Side-chain changes in a minibinder for an Lrp/AsnC family regulator

The target is an Lrp/AsnC family transcriptional regulator from Bacillota.

Target sequence: MEAEGILTGFHASVDPIQLGYHIKAYISLEISPAQKPEVYPFLRAHPNVLECDCVTGNYSVLLKVAFPSTMELDEFIGKLQHFGKTSTMIVFSTIVQNRGVVPE

Starting binder sequence: NHREEELIEFIYNTLELILAVILIMLREVRFELKNKPGGEAKKAAKKIMRHYLKQIIQILKQLKERIEEYLQ

All structures and binding effects described here come from computation, and none has been measured.

1. What happens when V21Y and I59L are made together? In the starting binder, our first reference, Val21 on helix 1 touches target Ile90, and Ile59 on helix 2 touches target Phe92. Prediction: The pair is computed to be neutral, so the reference stays. Both contacts persist, and Tyr21 adds a hydrogen bond to the Ile90 backbone, but binder Glu28 loses hydrogen bonds to target Thr86 and Thr88. Gains and losses may cancel.

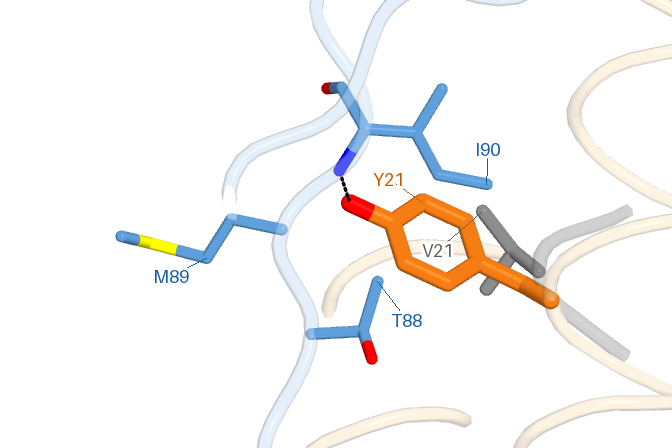
V21Y beside target Thr88, Met89 and Ile90, with the old side chain gray, the new one orange and target residues blue. Dashes in these pictures mark polar contacts in a single prediction; the text goes by what most predictions agree on, which may be fewer bonds.

2. Binder Phe10, on helix 1, rests against Phe92 in a target loop. What does the larger ring of F10W do? Prediction: Computed binding is essentially unchanged, and Phe10 stays. Tryptophan meets the same residue and finds no new partner, so its extra surface probably goes unused.

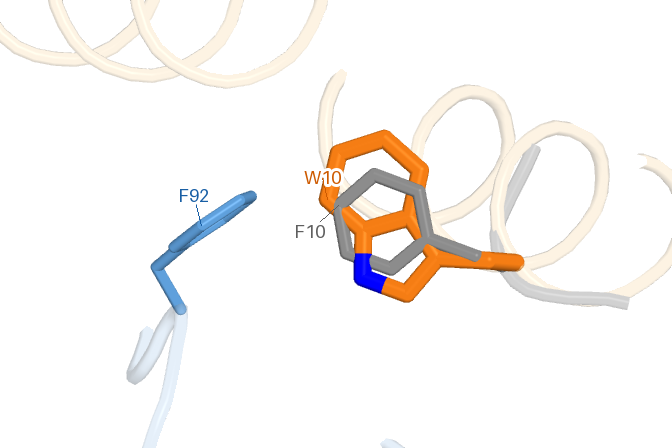
F10W next to target Phe92.

3. Binder Ala20 touches Thr70 on a target helix, while binder Gln62 touches target Phe92. How do A20L and Q62Y fare together? Prediction: The pair is computed to be unfavorable and is dropped. Leu20 reaches target Leu73 and Ile90 as well as Thr70, but the binder shifts, and Tyr62 has no lasting contact. Leucine may be too bulky here, though this trial alone cannot separate the changes.

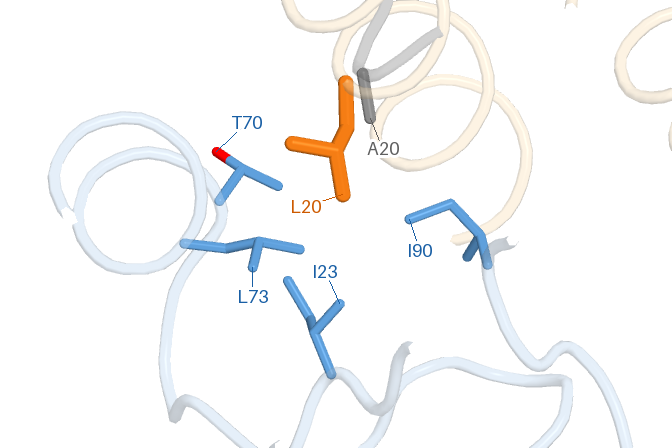
A20L among target Ile23, Thr70, Leu73 and Ile90.

4. What does Q62Y do alone, replacing the helix 2 glutamine that lies against target Phe92? Prediction: It is predicted to stabilize the complex and joins the reference. Tyr62 touches both Phe92 and Ser93 of the target, plausibly because its broad ring covers more of this loop. That points to A20L as the liability in trial 3.

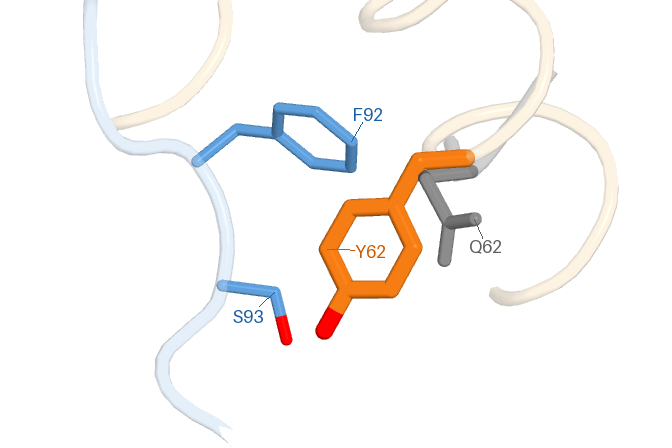
Q62Y with target Phe92 and Ser93.

5. Binder Glu16, on helix 1, lies against target His22 and Ile23 and hydrogen-bonds to His22 and Thr70. What follows from E16H? Prediction: The predicted effect is negative, and Glu16 stays. Histidine only grazes Ile23 and Thr70. Its shorter, mostly uncharged side chain apparently cannot reproduce glutamate's polar contacts.

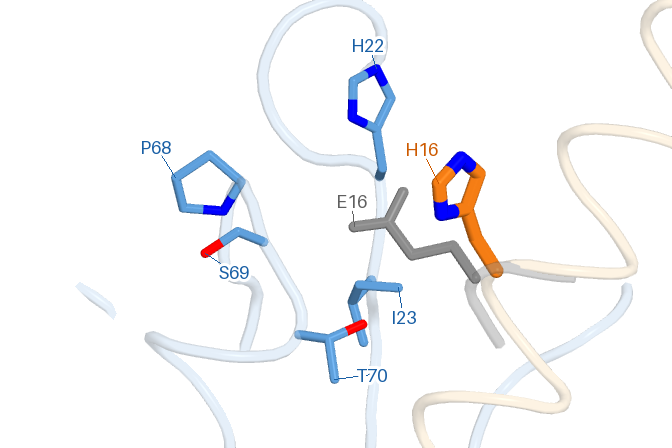
E16H near target His22, Ile23 and Thr70.

6. Binder Arg27, on helix 1, runs along target Asp74, Ile77, Gly78 and Gln81, forming a salt bridge with Asp74 and a hydrogen bond to its backbone. How does R27N compare? Prediction: It is computed to be strongly unfavorable and is discarded. Asn27 hydrogen-bonds to Asp74 and Gln81, but that probably cannot replace arginine's charge and long contact with the target helix.

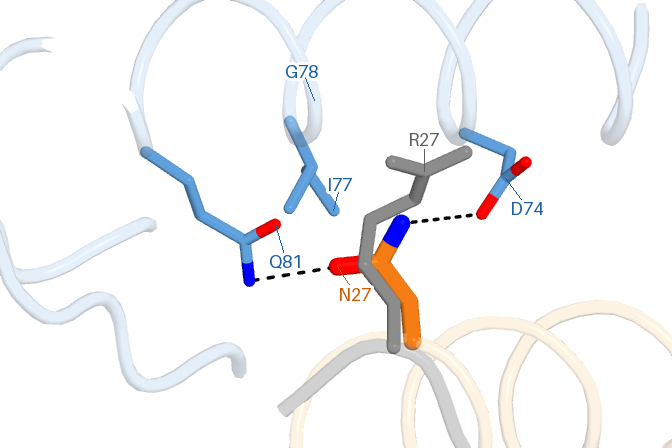
R27N facing target Asp74, Ile77, Gly78 and Gln81.

7. Binder Leu17 sits against the hydrophobic target residues Ile90 and Phe92. What comes of swapping it for its isomer, L17I? Prediction: The change is predicted to destabilize the complex greatly, so Leu17 stays. Isoleucine touches the same two residues, while binder Gln58 loses target Phe92 and binder Tyr62 loses target Ser93. Branching nearer the backbone may fit poorly, but the contacts do not explain so large an effect.

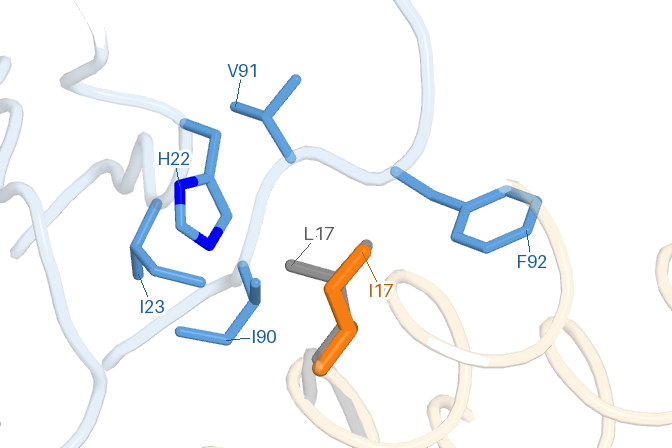
L17I beside target Ile23, Ile90 and Phe92.

8. On helix 1, binder Leu23 only brushes target Thr70, Met71 and Asp74, and binder Glu32 just reaches target Lys85. What do L23F and E32K do together? Prediction: The predicted effect is strongly negative, and neither is kept. No reliable binding arrangement emerges, so there are no new contacts to read. The ring might crowd the target helix, or Lys32 might repel Lys85, but neither change is tested alone.

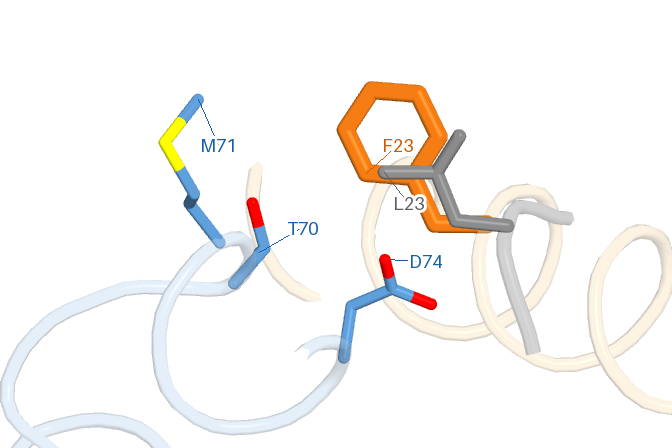
L23F with target Thr70, Met71 and Asp74.

9. What if R27M puts a long, uncharged side chain where binder Arg27 pairs with target Asp74 and lines its helix? Prediction: The change is computed to be highly unfavorable, and Arg27 stays. Met27 still touches target Asp74 and Ile77, but the salt bridge to Asp74 is gone. Taken with trial 6, this suggests that the position needs both reach and positive charge.

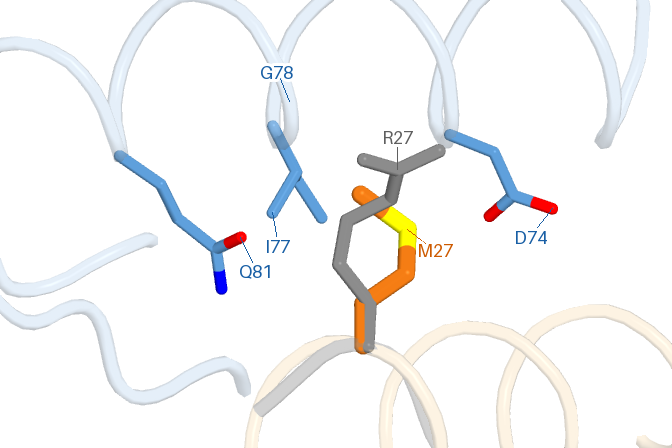
R27M alongside target Asp74, Ile77, Gly78 and Gln81.

10. Binder Tyr52, on helix 2, leans on Thr88 in a target strand and hydrogen-bonds to its backbone. What is the effect of Y52L? Prediction: It is predicted to destabilize the complex and is set aside. Leu52 makes no lasting contact, and binder His51 also loses its bond to the Thr88 backbone. Leucine, shorter and without a hydroxyl, seems unable to hold the strand.

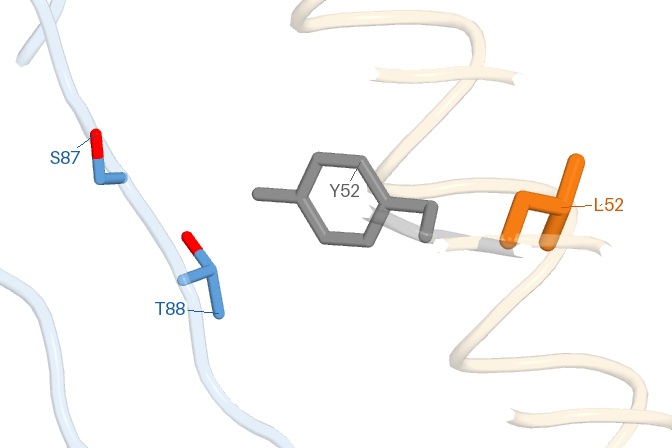
Y52L near target Ser87 and Thr88.

11. Binder Ala20 meets target Thr70, and binder Arg27 pairs with Asp74 on the same target helix. How do A20L and R27N behave in combination? Prediction: The pair is computed to be very unfavorable, leaving the reference unchanged. The binder cannot be placed on the target with confidence. Crowding at position 20 may compound the loss of the salt bridge.

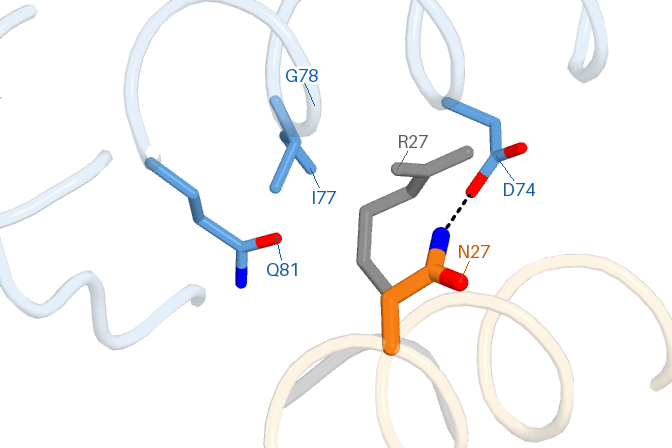
R27N with target Asp74, Ile77, Gly78 and Gln81.

12. Binder Phe31, on helix 1, covers target Gln81, Gly84 and Lys85, while binder Tyr62 covers target Phe92 and Ser93. What results from F31Y with Y62Q? Prediction: The predicted effect is negative, and the reference holds. Tyr31 keeps the ring's contacts and adds a hydrogen bond to the Lys85 backbone, whereas Gln62 loses Ser93. Undoing trial 4 could account for the result, so the effect of F31Y itself remains open.

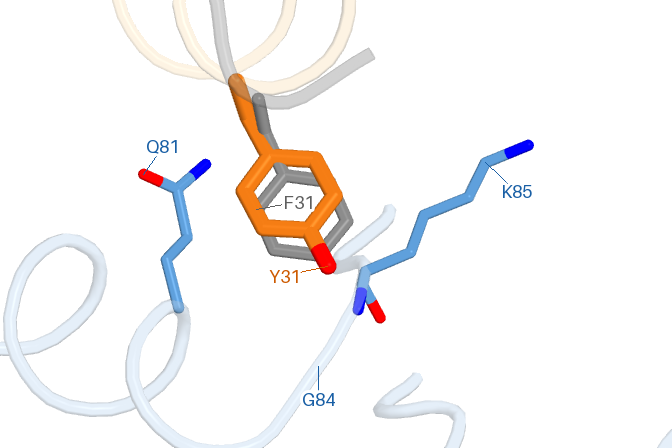
F31Y against target Gln81, Gly84 and Lys85.

13. F31L and Y62A remove those same binder rings, one from target Gln81, Gly84 and Lys85, the other from target Phe92 and Ser93. How does the complex respond? Prediction: The pair is predicted to destabilize it severely and is dropped. Leu31 retains only Gln81, and Ala62 only Phe92. Reduced coverage of both target loops is the likely cause, although each change's share is unknown.

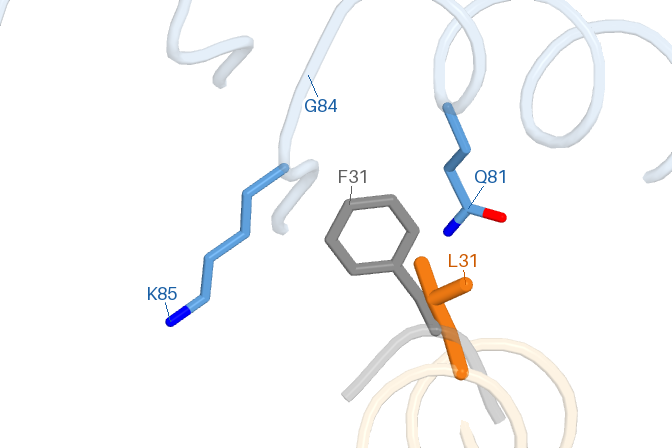
F31L near target Gln81, Gly84 and Lys85.

14. What does Y52T do, placing a small hydroxyl-bearing residue where binder Tyr52 bonds to the backbone of target Thr88? Prediction: It is computed to be unfavorable, and Tyr52 stays. Like leucine, threonine has no persistent target contact, and binder His51 again loses its bond to Thr88. A hydroxyl seems useful here only on a side chain long enough to deliver it.

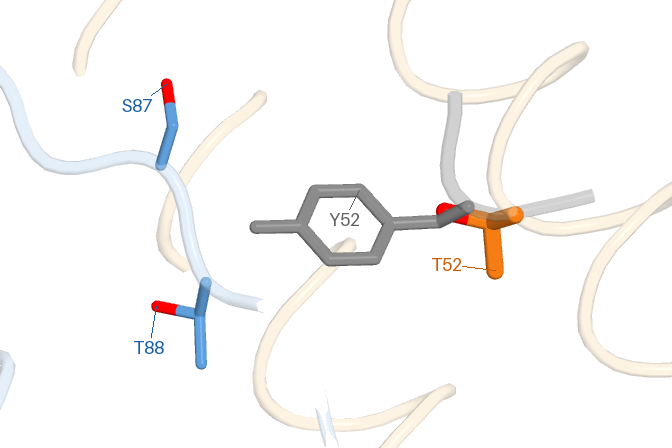
Y52T with target Ser87 and Thr88.

15. Binder Leu19, on helix 1, touches target Thr70, while binder Glu40, on helix 2, has no regular target partner. What do L19Y and E40K bring? Prediction: The predicted effect is positive, and both enter the reference. Tyr19 stays on Thr70, binder Leu23 now settles against it too, and Lys40 makes no lasting contact. Closer packing around Thr70 or the altered charge could be responsible, and the trial does not distinguish them.

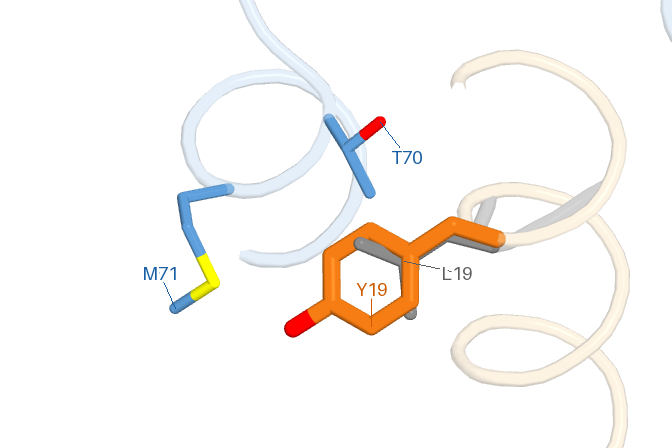
L19Y beside target Thr70 and Met71.

16. Binder Val21 presses against Ile90 on the target strand. What happens when V21A shortens it? Prediction: The change is computed to be favorable and is carried into the reference. Ala21 hardly reaches Ile90, so added contact does not explain the gain. Alanine favors helices more than valine does, and its small size may let neighboring residues sit more comfortably.

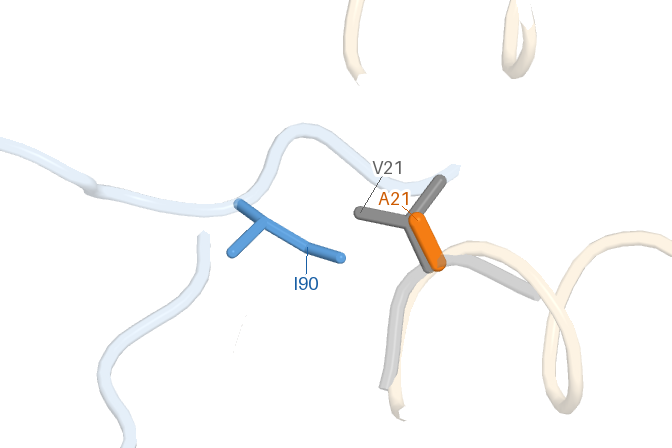
V21A opposite target Ile90.

17. With binder Ala21 only skimming target Ile90, how does A21Y fare? Prediction: It is predicted to destabilize the complex sharply, so Ala21 stays. Tyrosine contacts Ile90 and hydrogen-bonds to its backbone, but binder Glu16 loses its hold on target Ile23 and Thr70. As in trial 1, the ring seems to gain contacts at the expense of others. That earlier, neutral result was a comparison with valine and included I59L.

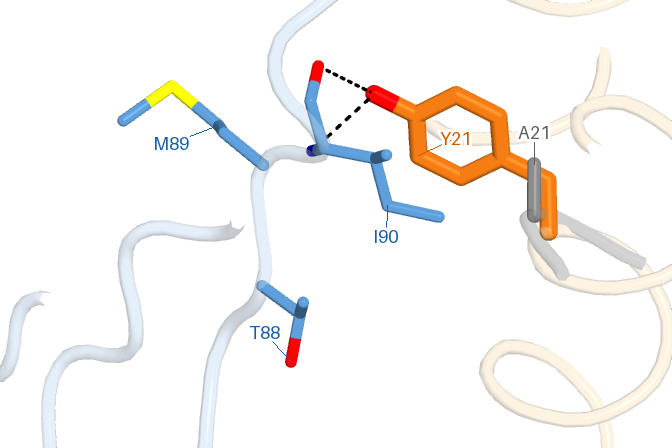
A21Y beside target Thr88, Met89 and Ile90.

18. What does F31V do on its own, where binder Phe31 spans target Gln81, Gly84 and Lys85? Prediction: The predicted effect is negative, and Phe31 remains. Val31 makes only glancing contact with Gln81, and binder Arg27 loses target Ile77. Valine is probably too short to reach from the target helix to the adjoining loop.

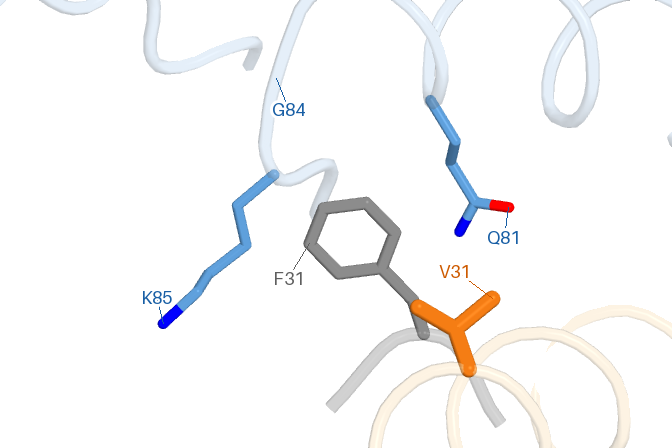
F31V with target Gln81, Gly84 and Lys85.

19. Binder Asn13, on helix 1, has no consistent target contact, while binder Phe31 lies over target Gln81, Gly84 and Lys85. What is the result of N13W with F31T? Prediction: The pair is computed to be about neutral and is not adopted. Trp13 reaches target Tyr21 and Phe92, and Thr31 trades the ring's packing for a hydrogen bond to Gln81. The new contacts may offset the lost ones, but neither change is isolated.

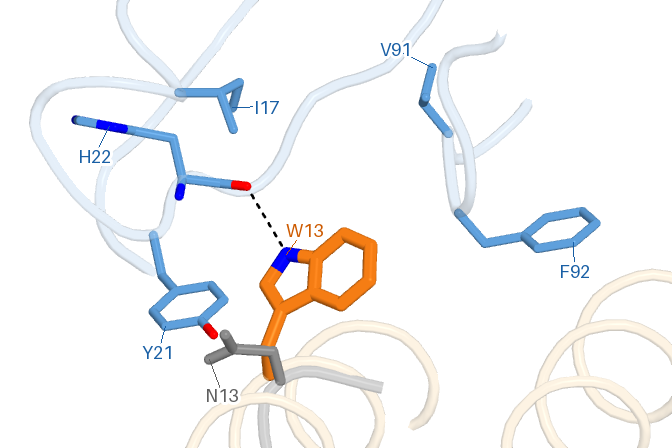
N13W among target Ile17, Tyr21, His22, Val91 and Phe92.

The best design in the series is the reference from trial 16. It carries L19Y, V21A, E40K and Q62Y, and is computed to be far more favorable than the start.

Final binder sequence: NHREEELIEFIYNTLELIYAAILIMLREVRFELKNKPGGKAKKAAKKIMRHYLKQIIQILKYLKERIEEYLQ

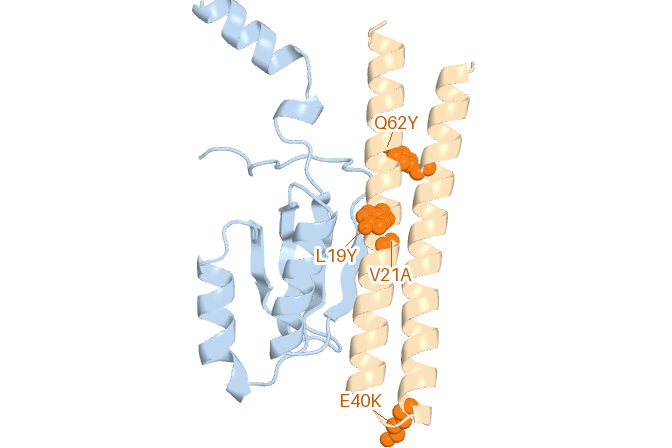
The whole final complex, with the target pale blue, the binder pale orange and the side chains that differ from the start as orange spheres.

What does this target want from a binder? Along the target helix, the predictions favor a long, positive side chain at binder position 27, where arginine pairs with target Asp74. Binder Tyr19, Ala20 and Leu23 gather around target Thr70, to which binder Glu16 hydrogen-bonds, and binder Ile24 adds hydrophobic contact with target Leu73 and Ile77.

At the target strand around Thr88, they favor the reach and hydroxyl of binder Tyr52, accompanied by hydrogen bonds from binder Glu28, His51 and Gln55. Target Ile90 and Phe92 suit leucine at binder position 17. The target loops suit aromatic rings, with binder Phe31 over Gly84 and Lys85 and binder Tyr62 over Phe92 and Ser93.

The predictions also favor keeping binder positions 20 and 21 small. They argue against histidine at 16, isoleucine at 17, uncharged replacements at 27, shorter side chains at 52 or 62, shrinking 31 without a compensating contact, and combining L23F with E32K.